Designing a minibinder against YtkD

The target is YtkD, a putative 8-oxo-dGTP diphosphatase from Clostridia, with this sequence: MVKFYDSVDDSLLKFAVIFAMYDGKYIFCKHKQRDTFEIPGGHREENETIDDTAKRELYEETGAVDFEIEPVGVYSVTEKDNFNGAETFGMLYYANIRSFETELHSEIEKIIITDKVPENWTYPTIQPDIFQYVLNYLKKERMI

The starting design is a minibinder of 64 residues: METTELDLDGITLDEALAIAAAEARRYGRPAQIVVRERDGRPEVELYPDPDAPRPVLIIRLPPR

Co-folded model of the target and the binder:
Amino acid sequence: MVKFYDSVDDSLLKFAVIFAMYDGKYIFCKHKQRDTFEIPGGHREENETIDDTAKRELYEETGAVDFEIEPVGVYSVTEKDNFNGAETFGMLYYANIRSFETELHSEIEKIIITDKVPENWTYPTIQPDIFQYVLNYLKKERMI
Amino acid sequence: METTELDLDGITLDEALAIAAAEARRYGRPAQIVVRERDGRPEVELYPDPDAPRPVLIIRLPPR
């Protein structure tokens, strides 16, 4: 089950997820080991802020080097009997990318820049909800 | 549909993306741009839609 919040205590934030755009189109990633697409993002590392996580993951998964990025909210996931029903939290970002480095990182097979939301999500019970939430937020704020 | 393949010396990824984006606007539909690597070289591919079996444009970048 996915829930959304304006903010939570920073110590709870374990993931950053970045709704990334280039030239008015959405960006999705395909990892080499999967046949699915996902929104850029990943796990927070030791000694970094959640903002640091977002910038690092955006770079690692898309090659973005010049971009604007800002937080837009928080999501949580509670999985039945996984983690004893514990709620896990991630920070949501919007990024507008202006430039990329030339090479893809070794884990990424390709990135796609598109107007069409994929049907084959890596996390089909989570990422469609996250995507729609951020999209609605951006439209409400007239950011897109 | 024919695939146009360009192998451009000194082109950057950003320049290739700009070319692909400009060409994508001609289709007036949800064109898809793919950035990937093939044979050690980055390339930008333009599909006229996400379900197209082949790109209409491939821009190959120099290896680096």

Every structure here is computed, and every verdict on binding comes from a prediction rather than a measurement.

The site includes a target strand running from Glu109 to Thr114, followed by the loop residues Asp115 and Lys116. Nearby lie the target's Tyr22, Asp23 and Lys25, and its stretch from Arg98 to Leu104.

The binder's second strand pairs with that target strand through backbone hydrogen bonds, from binder Ile33 to target Ile113 and from binder Val35 to target Ile111. The binder's first helix sets Leu13 against target Phe100 and Thr102, and Leu17 against target Tyr22 and Phe100. Each variant makes one swap in the incumbent, the best design so far, and is compared with it.

What happens with D14W, in the binder's first helix? The swap is predicted to impair binding. Asp14 rests against target Ser99 and hydrogen-bonds to the backbone of target Phe100, whereas Trp14 lies across the target's Phe100, Glu101, Thr102 and Leu104. Elsewhere, binder Leu17 and Pro30 gain contacts with target Ile113 and Asp115, but binder Leu13, Val35 and Pro42 lose their packing against target Phe100, Ile111 and Thr102, respectively. The bulky ring seems to make room for itself at the expense of the surrounding fit.

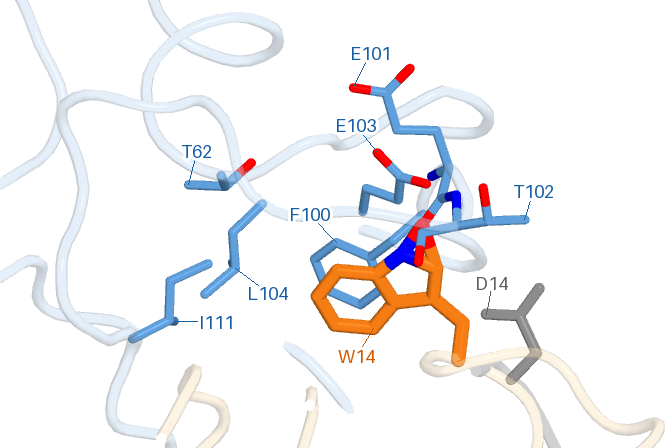
D14W near target Phe100, Glu101, Thr102 and Leu104, with the old side chain in gray, the new one in orange and target residues in blue. Throughout, dashed lines are the polar contacts of just the one model drawn; the description keeps to bonds found in a majority of the models.

How does I33D, in the second strand, fare? Predicted affinity falls sharply. Ile33 meets target Ile113 through both backbone and side chain, and with Asp33 the binder has no reliable placement on the target. A charge beside a hydrophobic partner is probably costly, and aspartate is also a poor strand former.

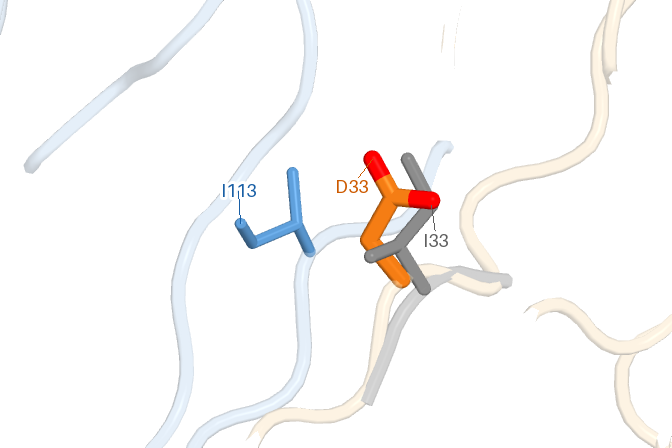
I33D beside target Ile113, with the variant laid onto the incumbent's pose.

What does Q32I do, one position earlier? This variant is far less likely to bind, by the model. Gln32 lies against target Ile112 and Thr114, while the isoleucine version cannot be positioned with confidence. Isoleucine usually suits a strand, so the trouble may be the loss of a flexible side chain with a polar tip.

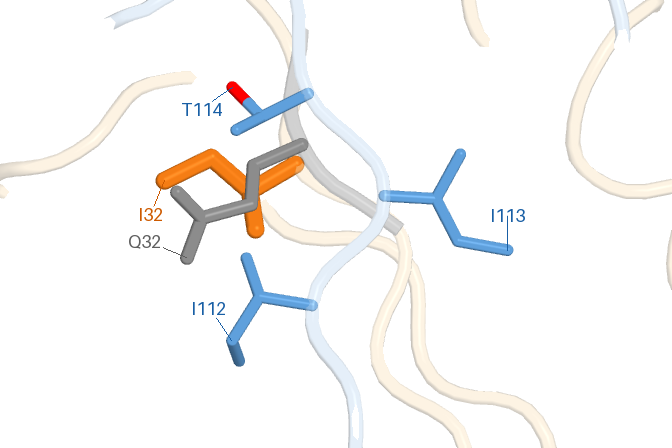
Q32I with target Ile112, Ile113 and Thr114.

What comes of L17R, in the first helix? The result is expected to be a much weaker binder. Leu17 sits against the aromatic rings of target Tyr22 and Phe100, and no convincing complex emerges with arginine. The likely cause is a long, charged side chain forced into a hydrophobic contact.

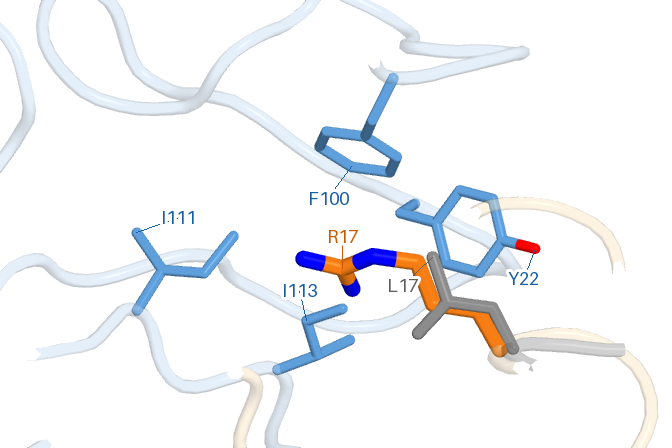
L17R near target Tyr22 and Phe100, with the variant superimposed on the incumbent's pose.

Does E37L, in the second strand, make a difference? Predicted affinity stays about level, and the starting design remains the incumbent. Glu37 and Leu37 both only graze target Leu104 and Glu109, so the added hydrophobic surface apparently finds little to cover. Binder Pro42 loses its contact with target Thr102 at no evident cost.

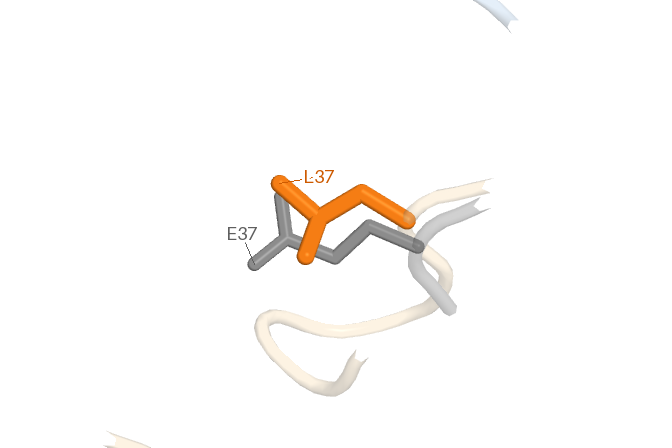
E37L, with no target residue close enough to be drawn.

What about V35Q, on the same strand? It is predicted to be harmful. Val35 packs against target Ile111 and pairs with its backbone, but with Gln35 the binder's placement becomes uncertain. A compact, hydrophobic residue that favors strands probably fits here better than a longer, polar one.

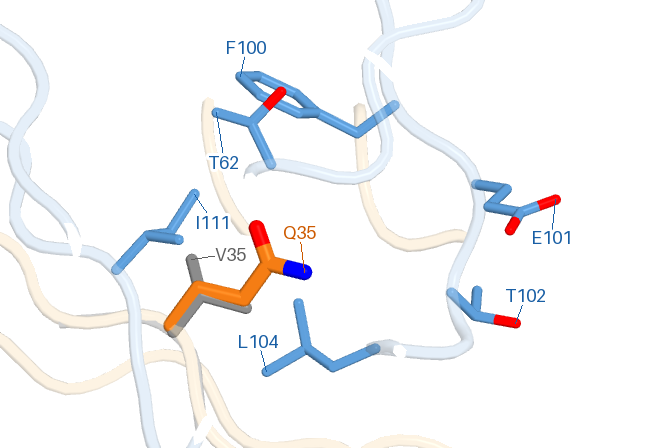
V35Q among target Phe100, Thr102, Leu104 and Ile111.

How does the design respond to Q32E? The swap is predicted to improve binding, and this variant becomes the incumbent. Glu32 keeps the glutamine's contacts with target Ile112 and Thr114 and adds a hydrogen bond to Thr114. The backbone of binder Ala31 also gains a hydrogen bond to target Lys25, while binder Pro42 parts from target Thr102. Glutamate has nearly the shape of glutamine, and its carboxylate may suit the polar surroundings better.

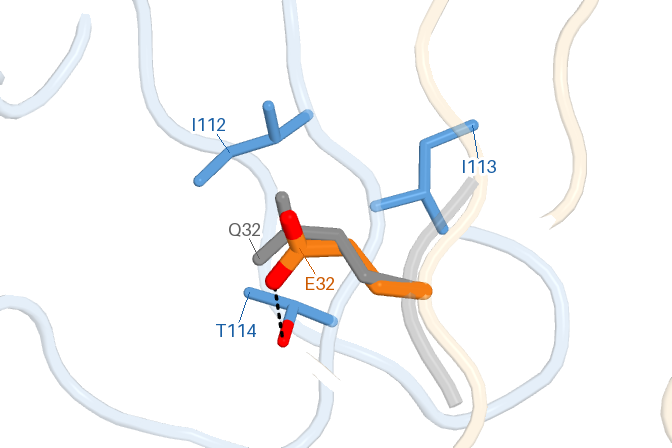
Q32E with target Ile112, Ile113 and Thr114.

What follows from P30D, in the loop before the second strand? Predicted affinity rises, so Asp30 is carried forward with Glu32. Pro30 only brushes target Asp115, whereas Asp30 forms a salt bridge with target Lys116, a plausible source of the gain. Meanwhile, binder Ala31 loses its hydrogen bond to target Lys25, and binder Glu32 loses both its hydrogen bond and its packing with target Thr114. Those contacts therefore appear dispensable in this design.

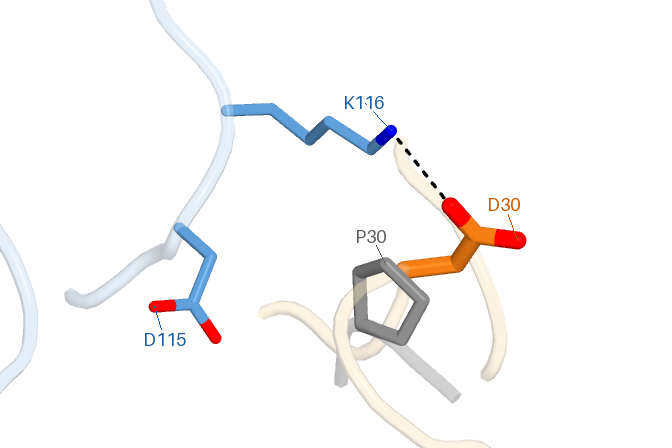
P30D beside target Asp115 and Lys116.

What is the effect of E43Q, in the third strand? It is predicted to be harmless but brings no gain, and it is not kept. Neither Glu43 nor Gln43 makes lasting contact with the target, which is consistent with the charge mattering little.

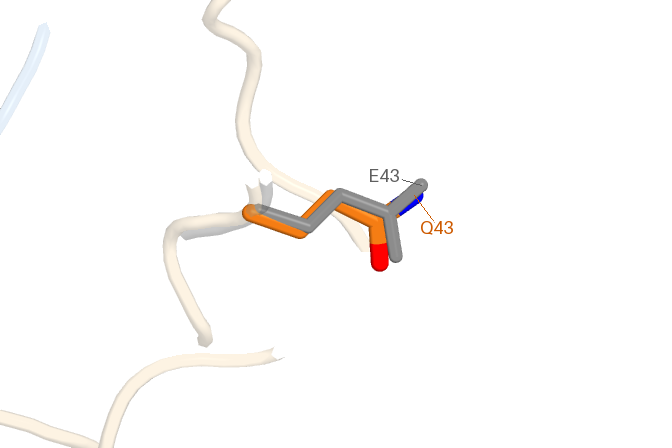
E43Q, with no target residue near enough to show.

How does D14I, back in the first helix, turn out? This variant is expected to be a weaker binder. In the incumbent, Asp14 rests against target Ser99, and Ile14 does the same, so the contacts do not explain the drop. One possibility is that a branched, hydrophobic residue is less comfortable here than a polar one.

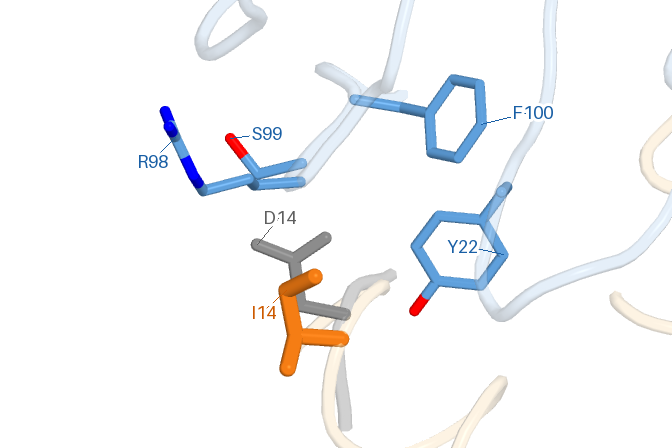
D14I near target Tyr22, Arg98, Ser99 and Phe100.

What does A21L do, farther along that helix? It is predicted to be helpful, and Leu21 joins Asp30 and Glu32 in the incumbent. Ala21 hardly reaches target Asp23, but leucine extends to the target's Tyr22, Asp23 and Lys25. It suits a helix and probably fills space that alanine leaves open beside the tyrosine ring and the lysine's carbon chain. The gain comes despite the loss of a salt bridge that binder Arg36 makes with target Glu109 in the previous incumbent.

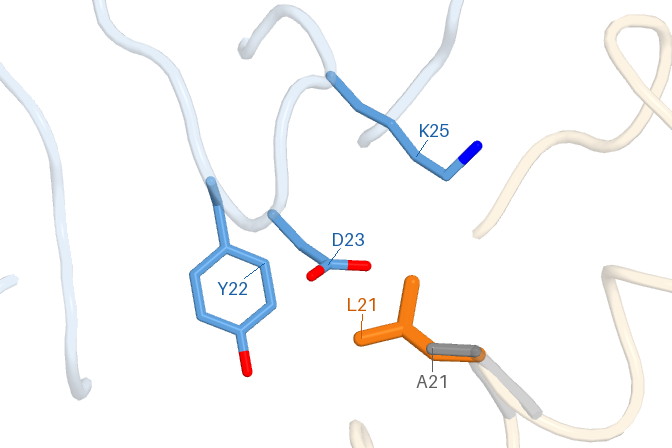
A21L with target Tyr22, Asp23 and Lys25.

Where does D14H leave the design? It is about as likely to bind as before, by the model, and Asp14 stays. In this incumbent the aspartate touches target Ser99 and hydrogen-bonds to the backbone of target Phe100. His14 gives up both contacts and merely skims target Tyr22. The hydrogen bond thus looks unnecessary, and the costs of tryptophan and isoleucine may owe more to their shape or hydrophobicity.

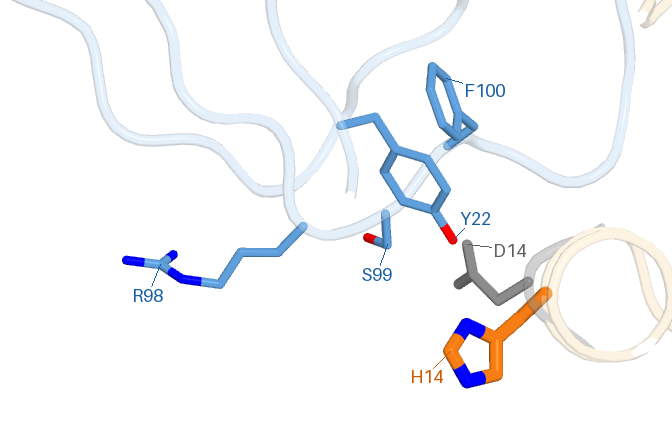
D14H near target Tyr22, Arg98, Ser99 and Phe100.

What happens with R36Q, in the second strand? Predicted affinity is essentially unchanged, and the incumbent stands. Arg36 lies against target Lys110, putting two positive charges close together. Gln36 keeps the contact without the charge, and binder Val34 gains a contact with target Ile112. Any repulsion seems mild, perhaps because these flexible side chains can turn their tips toward water.

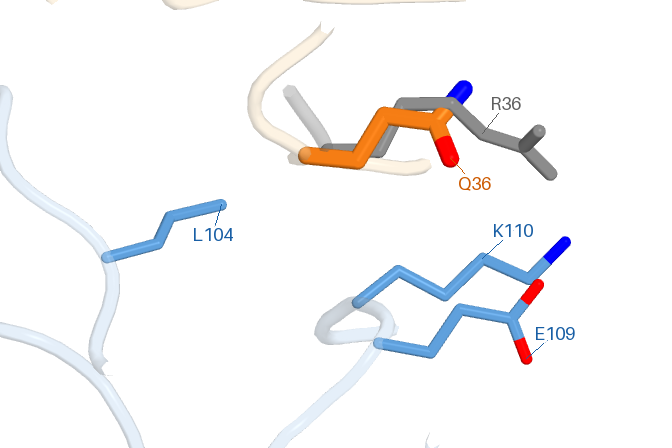
R36Q with target Leu104, Glu109 and Lys110.

And E37P, at the next position? This swap is predicted to impair binding. Glu37 is only just within reach of target Leu104 and Glu109, while Pro37 settles against Glu109, so lost contact is an unlikely explanation. Since leucine is tolerated here, the cause is probably proline itself, which restricts the backbone and lacks the amide hydrogen used in strand pairing.

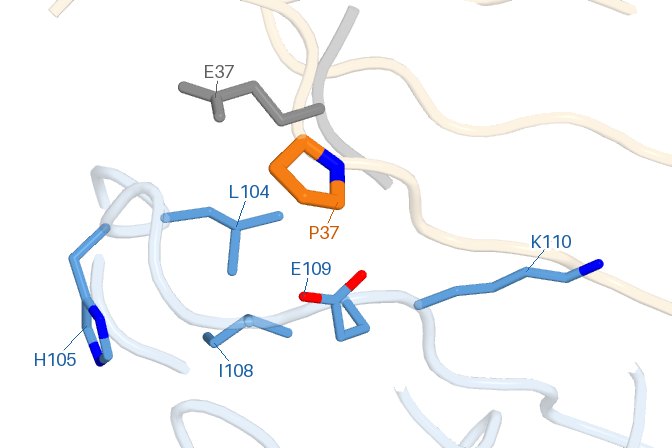
E37P near target Leu104, Glu109 and Lys110.

How does I33A compare with the incumbent? Predicted affinity falls. Ala33 retains the backbone hydrogen bond with target Ile113 but loses the isoleucine's side-chain packing against it. Binder Leu17 now touches that target residue, apparently without making up the difference. Together with the aspartate variant, this suggests that position 33 needs hydrophobic bulk as well as backbone pairing.

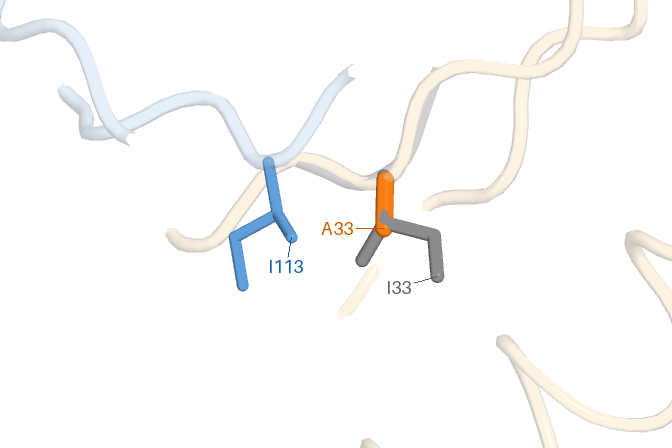
I33A beside target Ile113.

What comes of E32M, on the same strand? The variant is less likely to bind, by the model. Both Glu32 and Met32 lie against target Ile112, so the contacts offer no clear reason. Across the swaps here, glutamate outdoes glutamine and both hydrophobic replacements do harm, which points to a preference for a polar, ideally acidic, side chain.

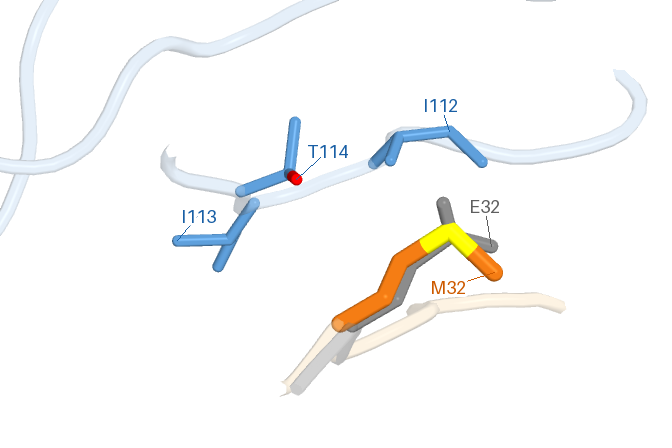
E32M with target Ile112, Ile113 and Thr114.

Does L61I, in the fourth strand, change anything? It is predicted to be neutral and is not adopted. Leu61 has only a glancing contact with target Thr102, and Ile61 has no consistent partner on the target. The position seems too peripheral for so conservative a swap to matter.

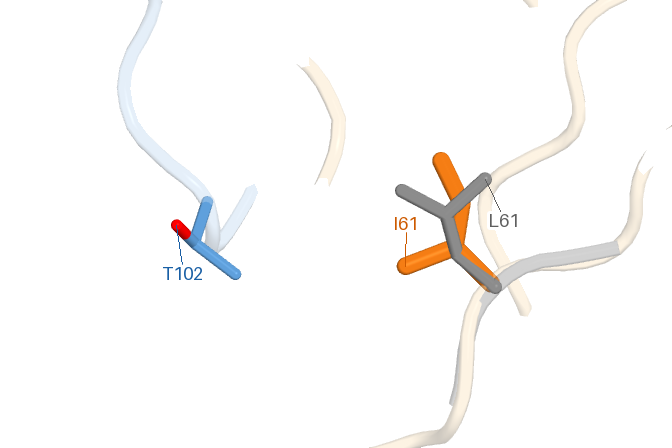
L61I near target Thr102.

What does R36F do in the second strand? The variant is expected to bind about as well as the incumbent, which keeps Arg36. Phe36 still leans on target Lys110 and removes the pairing of like charges, while binder Asp30 adds packing against target Lys116. With charged, polar and aromatic residues faring alike, this position appears permissive.

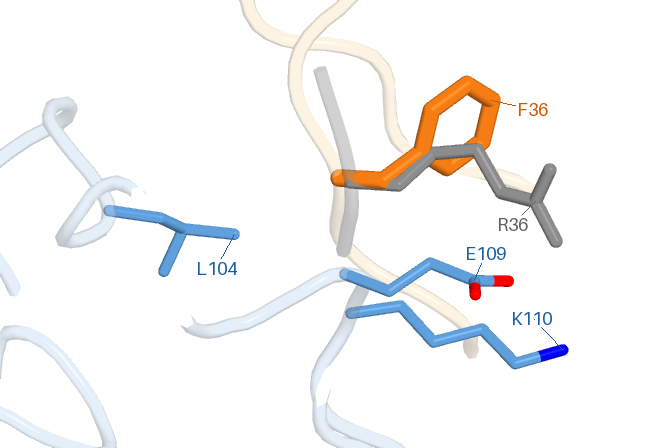
R36F with target Leu104, Glu109 and Lys110.

The best design overall carries A21L, P30D and Q32E: METTELDLDGITLDEALAIALAEARRYGRDAEIVVRERDGRPEVELYPDPDAPRPVLIIRLPPR

It is expected to be a much stronger binder than the starting design, and its interface is predicted with confidence. The strand pairing and the contacts of binder Leu13 and Leu17 persist, joined by those of Leu21 and Asp30. Two unchanged binder loop residues also form salt bridges, Arg29 with target Asp115 and Arg64 with target Glu103, though no variant tests their worth.

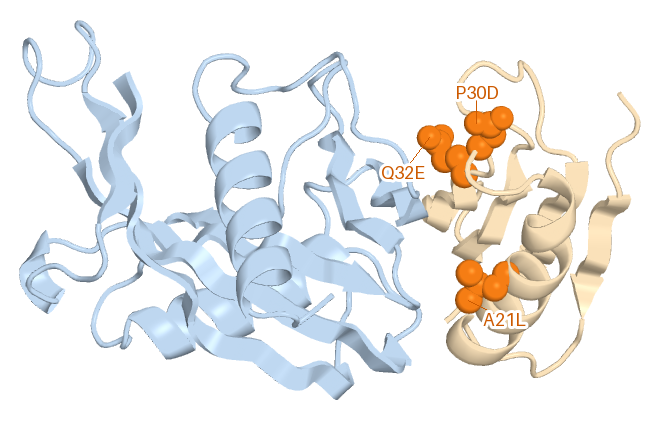
The whole final complex, with the target in pale blue, the binder in pale orange and the side chains that differ from the start as orange spheres.

For this target, the predictions favor a binder strand that pairs with target Ile111 and Ile113 and covers them with branched, hydrophobic side chains, as Val35 and Ile33 do. Beside it they favor a helix with a hydrophobic face, with Leu17 against target Tyr22 and Phe100 and a residue large enough at position 21, such as leucine, to reach target Tyr22, Asp23 and Lys25. Acidic residues are preferred where the binder's loop enters the pairing strand: Asp30 opposite target Lys116, and Glu32 beside target Ile112.

The predictions argue against a charge at binder position 17 or 33, at least of the kinds tried, and against alanine at 33, glutamine at 35, hydrophobic residues at 32 and proline at 37. Position 14 does better with aspartate or histidine than with tryptophan or isoleucine. Binder positions 36, 43 and 61 accept the swaps tried, as 37 accepts leucine, but none of these raises predicted affinity.